Designing a nanobody against a HigA family antidote protein

The target is an addiction module antidote protein of the HigA family, from Bacteroidales.

Target sequence: MNELTAYIPTHPGAVIKEELEYRQISQKKFAELVSMPYSMLNEILNGKRPVSAEFALSVEAALGISADLLGRMQTRYNFTLARKDQKTLARLDAIRNICASLL

Starting nanobody, numbered sequentially along its chain: QVQLQESGGGSVQAGGSLRLSCVASGSTSPPQMTDWYRQAPGKQRELVAGIIAPAYKRYGDFVKGRFTISRDNAKNTVYLQMDSLKPEDTAVYYCAAEWREPDGTIADYWGHGTQVTVSS

Folding the sequences together gives this model.
Amino acid sequence: MNELTAYIPTHPGAVIKEELEYRQISQKKFAELVSMPYSMLNEILNGKRPVSAEFALSVEAALGISADLLGRMQTRYNFTLARKDQKTLARLDAIRNICASLL
Amino acid sequence: QVQLQESGGGSVQAGGSLRLSCVASGSTSPPQMTDWYRQAPGKQRELVAGIIAPAYKRYGDFVKGRFTISRDNAKNTVYLQMDSLKPEDTAVYYCAAEWREPDGTIADYWGHGTQVTVSS
Repeated sequence: MNELTAYIPTHPGAVIKEELEYRQISQKKFAELVSMPYSMLNEILNGKRPVSAEFALSVEAALGISADLLGRMQTRYNFTLARKDQKTLARLDAIRNICASLL
Repeated sequence: QVQLQESGGGSVQAGGSLRLSCVASGSTSPPQMTDWYRQAPGKQRELVAGIIAPAYKRYGDFVKGRFTISRDNAKNTVYLQMDSLKPEDTAVYYCAAEWREPDGTIADYWGHGTQVTVSS
């Protein structure tokens, strides 16, 4: 079974960004509403910073998007990128070699 | 209990169009995420399109602008408009959706699939 695919999972920030645009809420205004620096919000919305559980709950309160959905999307995103990262793959191979001699 | 029903499949000539529908029943609220998948004989199931919340849409790379996903919350229906169909689009198309249950758990439901056949 090969986990590598061309598909890149959606970063939850992209969902939030589109919802803000749909509702015509500026990122600056939303940052004020959730008490977050604008630059930090911008990084989340552009997939450069993870959506934390606390922020996901704030988004749910403000926009009605399930915080659990946002959290699962972030986890799926994180694992998909980590499984494609070459340094991570090399480290996992080393771990498997060591643990194979233990089992 | 939530049920998903696909419709709109069938046979069409290459270059033609079909509109698939996924109707949800047994729930009082729309799902948080609805996806279309397809599976051709001998191939793995692959994402065609997905919609999360009313605004966010995503497509598989092979779609290349030919398909459009949309939602009508009043009818609990998600549509997949498929234009410029090619023989390689021949597959069974499945609707899948996620709901947040009242007890906080996440439930995944799948439809039975609808056959799309594109003749060259």

Every structure and binding outcome here is a prediction from a modelled interface, not a measurement.

Problem. The starting nanobody is the current lead. What happens with glutamine in place of Arg58, in its CDR2 loop?

Solution. The mutation is predicted to be harmful and is dropped. It removes a positive charge, but neither version docks reliably, so contacts cannot explain the result.

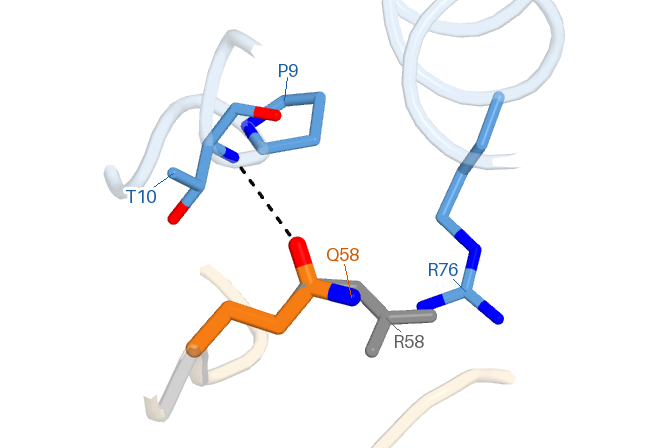
Glutamine in place of Arg58, overlaid near target Pro9, Thr10 and Arg76, with the old side chain gray, the new one orange and target residues blue. These views use one predicted model apiece and draw its polar contacts as dashes; only those that persist from model to model count as bonds in the text.

Problem. What about tyrosine in place of Ile106, in CDR3?

Solution. Harm is predicted here too, so Ile106 stays. An aromatic ring replaces a branched aliphatic side chain, with no trustworthy pose on either side to interpret.

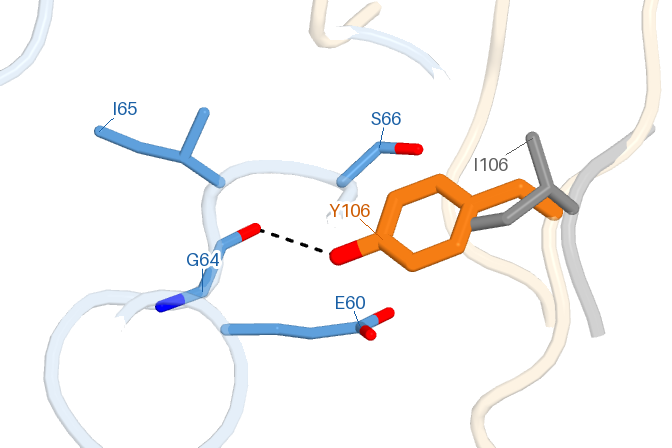
Tyrosine in place of Ile106, overlaid near target Glu60, Gly64, Ile65 and Ser66.

Problem. How does the nanobody fare with arginine in place of Tyr56, in CDR2?

Solution. Trading the ring for a flexible, charged side chain is predicted to be harmful. Docking remains uncertain, leaving the cause open, and the starting design remains the current lead.

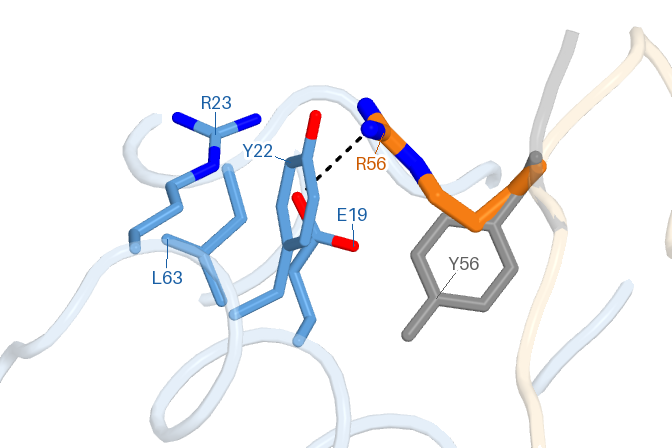
Arginine in place of Tyr56, overlaid near target Glu19, Tyr22 and Arg23.

Problem. Suppose CDR3 carries aspartate in place of Arg100. What does reversing the charge do?

Solution. It is predicted to be very helpful, and this variant becomes the current lead. A well-defined pose appears, with Asp100 hydrogen bonding to target Ser66 and forming a salt bridge with Arg72 on a target helix. The old arginine may have been repelled by that same residue. Target Asp68 is unfavorably close to the new carboxylate, but the gains seem to outweigh this.

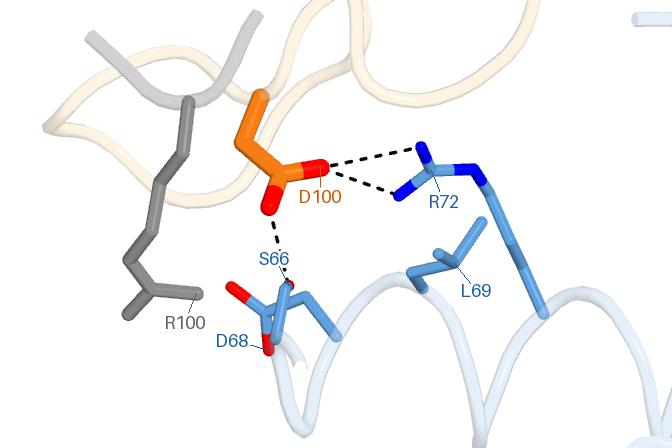
Aspartate in place of Arg100, with target Ser66, Asp68, Leu69 and Arg72.

Problem. This round puts alanine in place of Thr34 and glycine in place of Asp35 in CDR1, with leucine in place of Ile52 and serine in place of Arg58 in CDR2. What follows?

Solution. The set is predicted to be very harmful and is discarded. In the current lead, Ile52 rests against target Thr10, Leu69 and Met73, and Arg58 hydrogen bonds to target Thr10. Disturbing these may explain why the pose becomes uncertain. The CDR1 pair has no lasting target contact but could affect loop shape, so blame cannot be assigned.

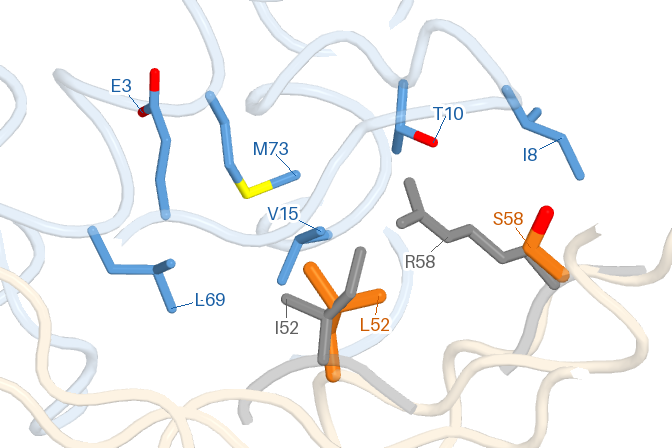
Leucine in place of Ile52 and serine in place of Arg58, with target Thr10, Val15, Leu69 and Met73.

Problem. With Asp100 present, what does glutamine in place of Arg58 do alone?

Solution. The prediction is a large harmful effect, so Arg58 stays. Its hydrogen bond to target Thr10 gives way to uncertain docking. Glutamine can also donate hydrogen bonds, but this particular pose may need arginine's reach.

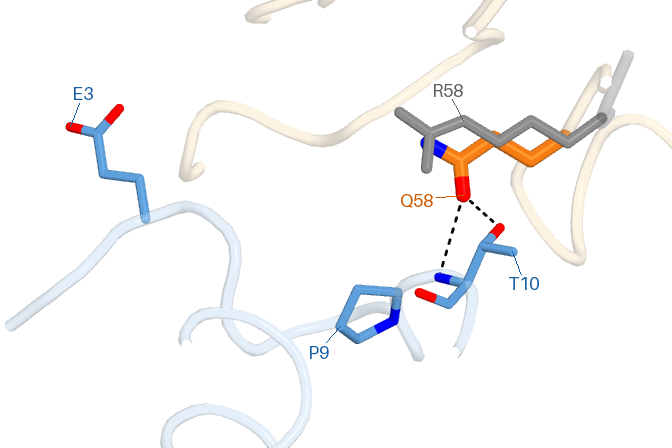
Glutamine in place of Arg58, with target Glu3, Pro9 and Thr10.

Problem. Consider proline in place of Ile52, threonine in place of Ala53 and serine in place of Arg58 in CDR2, plus leucine in place of Ala96 in CDR3. Better or worse?

Solution. Together they are predicted to be very harmful, and none is kept. No dependable pose survives. Besides altering the contacts of Ile52 and Arg58, the set enlarges Ala53, which grazes target Val15, Ile65 and Leu69, and Ala96, which has no stable target partner. Proline may also distort the backbone, but no cause is isolated.

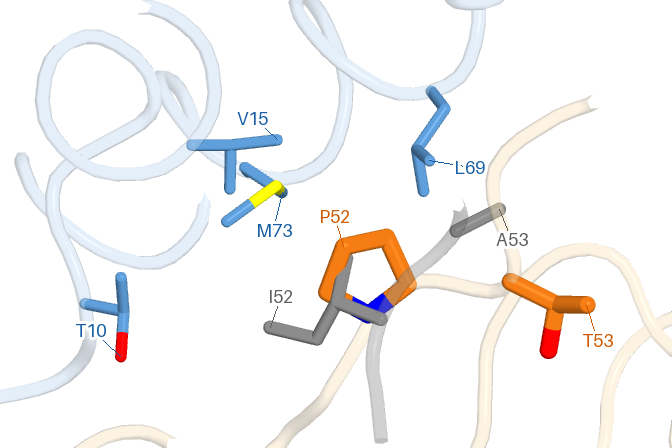
Proline in place of Ile52 and threonine in place of Ala53, with target Thr10, Val15, Leu69 and Met73.

Problem. What comes of alanine in place of Asp100?

Solution. This is predicted to be very harmful, and Asp100 stays. A methyl group cannot reproduce the bonds to target Ser66 and Arg72, and docking becomes unreliable. Simply removing the original arginine therefore seems insufficient: the replacement probably has to make contacts of its own.

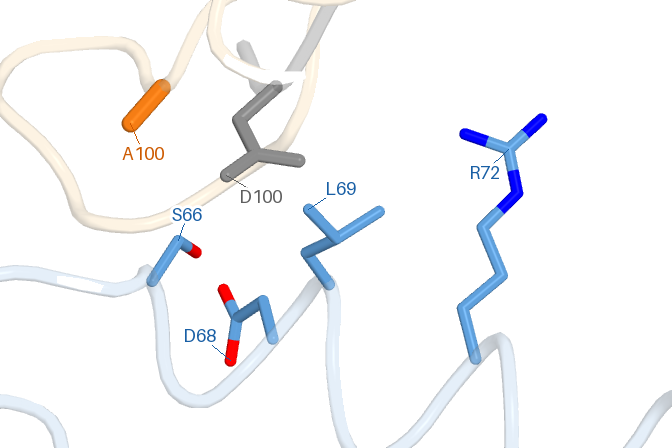
Alanine in place of Asp100, with target Ser66, Asp68 and Arg72.

Problem. Nearby in CDR3, how does tryptophan in place of Glu98 fare?

Solution. Severe harm is predicted, and the mutation is dropped. Glu98 forms salt bridges with target Arg72 and Arg76, whereas the variant finds no settled pose. The lost charge, the bulky ring or both could be responsible.

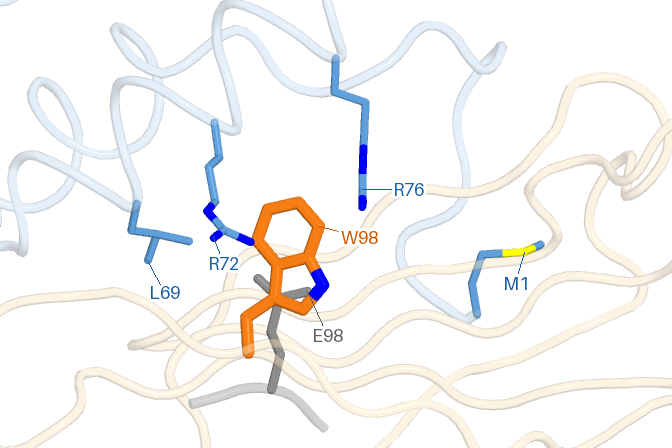
Tryptophan in place of Glu98, with target Leu69, Arg72 and Arg76.

Problem. What does arginine in place of Tyr56 do on the current lead?

Solution. It is predicted to be very harmful, so tyrosine remains. The ring lies against target Thr10 and the helical residues Ala14, Val15 and Glu18. Arginine might seem a partner for that glutamate, yet the pose becomes uncertain, suggesting that this patch prefers a broad packing surface.

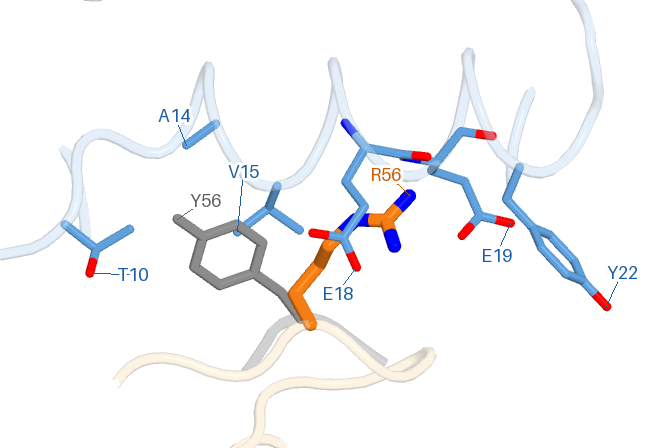
Arginine in place of Tyr56, overlaid on the earlier pose with target Thr10, Ala14, Val15 and Glu18.

Problem. In CDR1, what is the effect of isoleucine in place of Thr34?

Solution. The mutation is predicted to be harmless but no improvement, and it is not carried forward. Neither side chain steadily engages the target. Neighboring Met33 gains packing against target Leu69, without evident benefit.

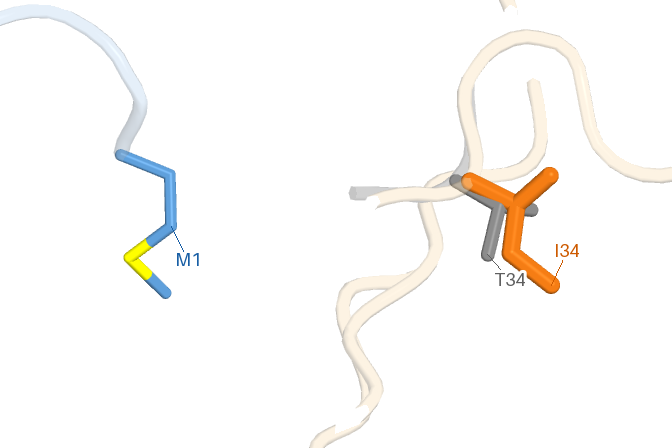
Isoleucine in place of Thr34, with target Met1.

Problem. Back in CDR2, what about serine in place of Pro54?

Solution. Serine is predicted to be helpful and joins the current lead. Proline packs against target Glu19 and Ile65 but cannot donate a hydrogen bond. Serine bonds to target Glu19 through both backbone and side chain and packs against target Tyr22, which plausibly explains the gain.

The nanobody also shifts. Its Gln32 leaves target Leu69 to pack against Ile65 and hydrogen bond to the backbone of Gly64 and Ser66 in a target loop. Binder Ile52 loses target Leu69, and binder Glu98 loses target Arg76.

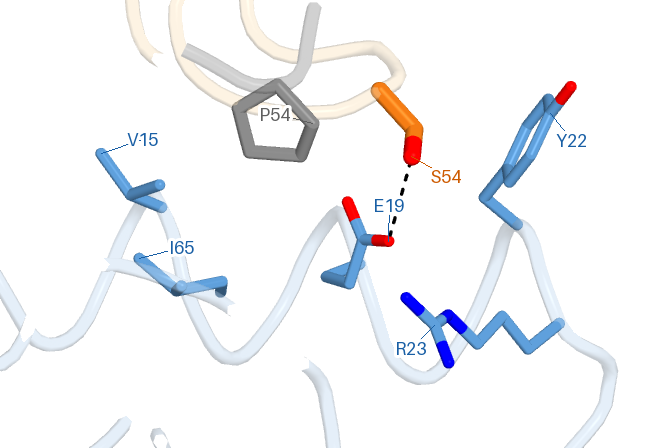
Serine in place of Pro54, with target Glu19, Tyr22 and Ile65.

Problem. Take glutamine in place of Arg58 and, in CDR3, methionine in place of Asp100, arginine in place of Gly104 and serine in place of Thr105. What is the net effect?

Solution. The combination is predicted to be helpful and becomes the current lead. Since the shift, Arg58 has no steady partner, and Asp100 sits near the like charge of target Glu60. Met100 instead packs against target Glu60 and Ser66, while Arg104 forms a salt bridge with that glutamate. Gln58 just brushes target Thr10, and position 105 makes no lasting contact before or after. Relief of repulsion is a plausible reason, though no mutation can take sole credit. Residues that matter in one pose can apparently be replaced in another.

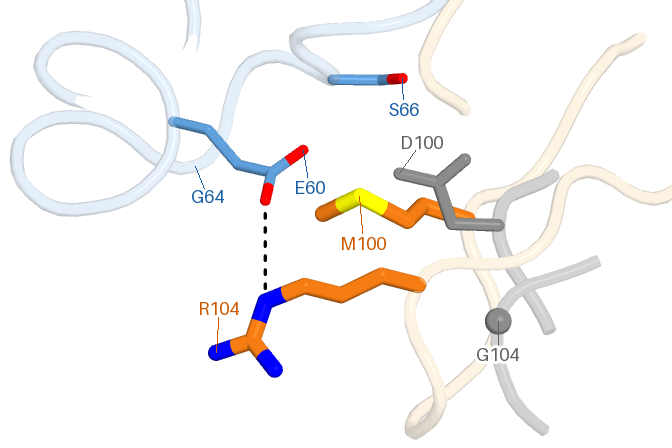
Methionine in place of Asp100 and arginine in place of Gly104, with target Glu60, Gly64 and Ser66.

Problem. What if CDR2 takes alanine in place of Ile52, proline in place of Ala53, arginine in place of Ser54 and leucine in place of Tyr56?

Solution. The result is predicted to be very harmful, and the current lead stands. Ile52 packs against target Val15 and Met73, Ala53 meets target Ile65, Ser54 bonds to target Glu19, and Tyr56 covers the patch around target Ala14. Changing them together leaves no credible pose, probably because both packing and hydrogen bonding suffer.

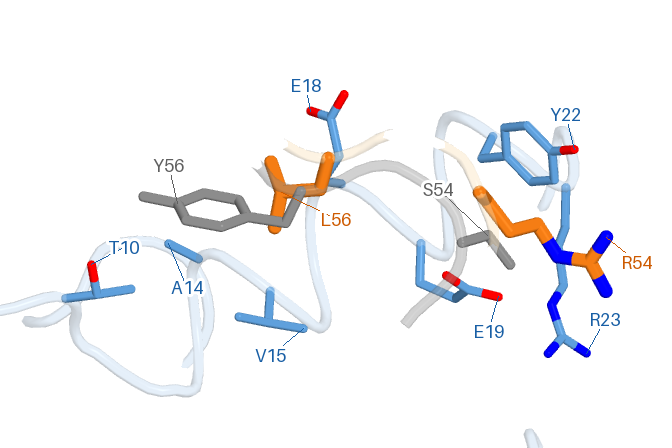
Leucine in place of Tyr56 and arginine in place of Ser54, overlaid on the earlier pose with target Val15, Glu18, Glu19 and Tyr22.

Problem. In the same loop, how does valine in place of Ala55 do?

Solution. The prediction is neutral, so alanine stays. The larger valine keeps the contact with target Tyr22 and adds target Glu18, while binder Asp61 loses its packing against target Tyr7. Gain and loss may cancel.

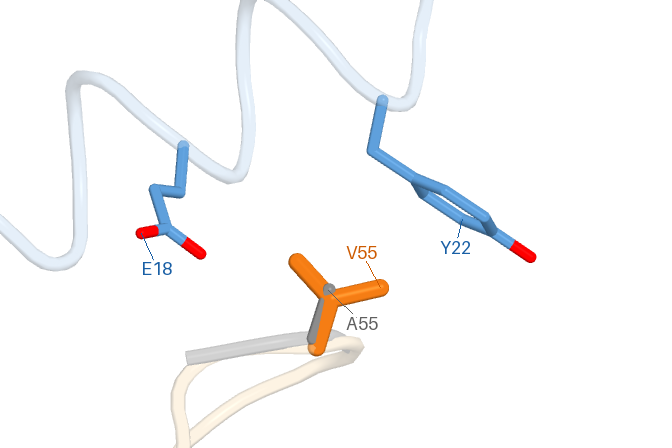
Valine in place of Ala55, with target Glu18 and Tyr22.

Problem. What should we expect from valine in place of Glu98?

Solution. It is predicted to be helpful, and Val98 enters the current lead. Glutamate pairs with target Arg72 but also lies near the negative target Asp68. Valine gives up attraction and repulsion alike, only skimming that arginine. The pose shifts, so that Gln58 hydrogen bonds to target Thr10 and Ile106 packs against target Leu69 and Arg72. A compact neutral residue may allow a closer fit, which the much larger tryptophan does not deliver on the earlier lead.

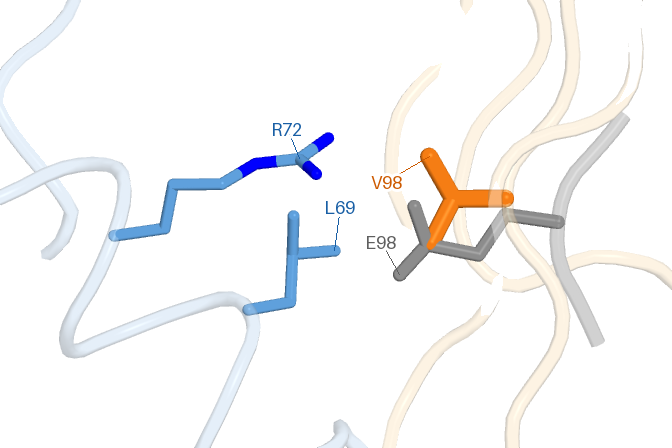
Valine in place of Glu98, with target Leu69 and Arg72.

Problem. What happens with glycine in place of Arg104, restoring the starting residue?

Solution. The reversal is predicted to be harmless, with no gain, so Arg104 is retained. The salt bridge to target Glu60 disappears, and glycine makes only glancing contact with target Ser66 and Asp68. That bridge seems to contribute little here.

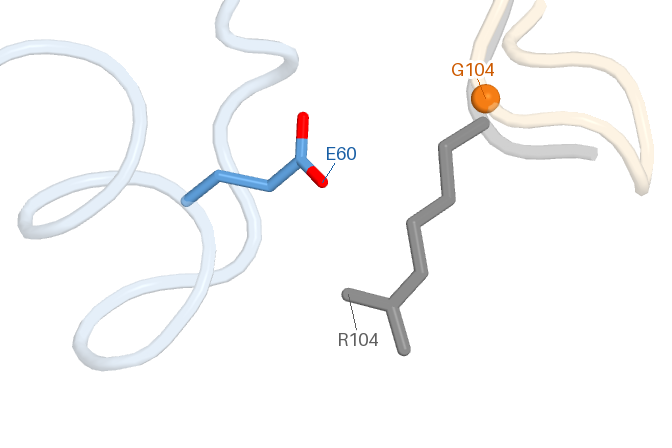
Glycine in place of Arg104, with target Glu60.

Problem. This round combines proline in place of Tyr56, glutamate in place of Val98, tyrosine in place of Arg104 and asparagine in place of Ile106. How does it compare?

Solution. A very harmful effect is predicted, and the set is rejected. Docking is no longer reliable. The Tyr56 ring is gone, the negative charge returns at 98, and a polar amide replaces Ile106, which lies against target Asp68, Leu69 and Arg72. Earlier rounds make the first two changes suspects, without separating their effects here.

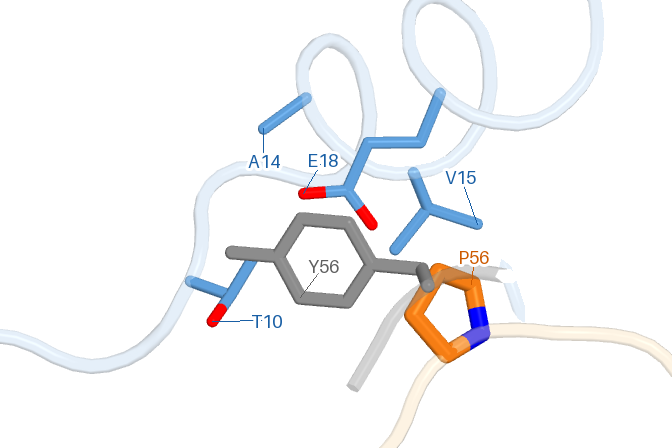
Proline in place of Tyr56, with target Thr10, Ala14, Val15 and Glu18.

Problem. What about leucine in place of Gln32, leucine in place of Gln58, aspartate in place of Val98 and asparagine in place of Ser105?

Solution. These are predicted to be very harmful together, and the current lead is unchanged. Leucine cannot make the hydrogen bonds from Gln32 to the target backbone at Gly64 and Ser66, or from Gln58 to target Thr10. Asp98 may revive repulsion with target Asp68, which Ser105 only lightly contacts. Any of these changes could help unsettle the pose.

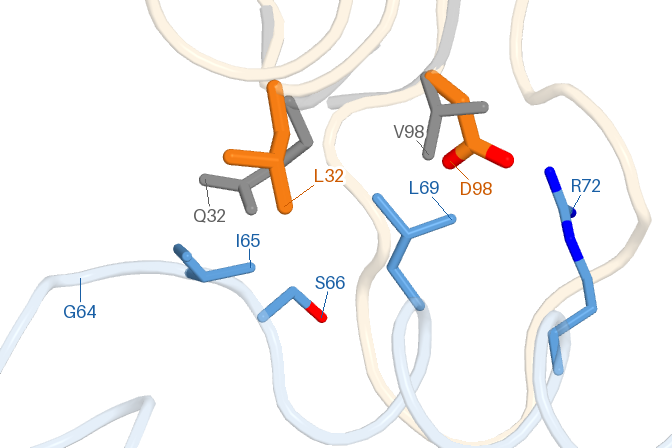
Leucine in place of Gln32 and aspartate in place of Val98, overlaid on the earlier pose with target Gly64, Ser66, Leu69 and Arg72.

The best design overall carries Ser54, Gln58, Val98, Met100, Arg104 and Ser105. It has a confidently modelled interface and is predicted to bind far better than the start.

Final sequence: QVQLQESGGGSVQAGGSLRLSCVASGSTSPPQMTDWYRQAPGKQRELVAGIIASAYKQYGDFVKGRFTISRDNAKNTVYLQMDSLKPEDTAVYYCAAVWMEPDRSIADYWGHGTQVTVSS

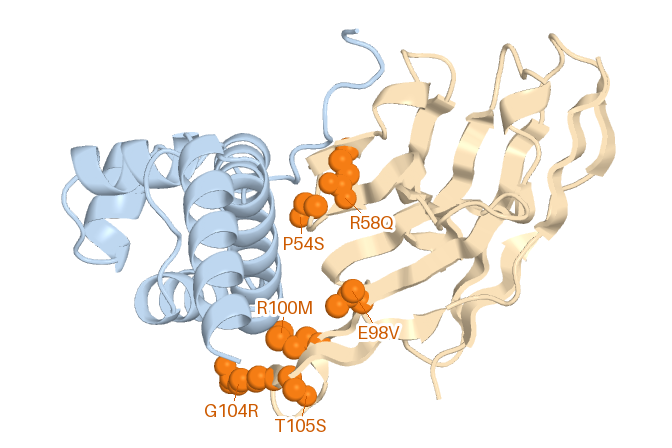
The final complex, with the target pale blue, the binder pale orange and side chains that differ from the start as orange spheres.

What does this target want from a binder? The predictions favor a CDR2 with hydrophobic Ile52 against target Val15 and Met73, aromatic Tyr56 across target Thr10, Ala14, Val15 and Glu18, and a small hydrogen bond donor at 54 for target Glu19. Compact residues at 53 and 55 meet target Ile65 and Tyr22. Polar side chains at 32 and 58 bond to the target's loop backbone and Thr10, respectively, while Met33 covers target Leu69.

In CDR3, the final modelled pose favors uncharged residues at 98 and 100, with Ile106 packing against target Leu69 and Arg72, and Asp108 pairing with that arginine. The positive charge at 104 appears optional. The predictions argue against losing the ring at 56, remodelling CDR2 wholesale, placing a bulky ring at 98 or, in this pose, leaving acidic residues at 98 and 100 beside target Asp68 and Glu60.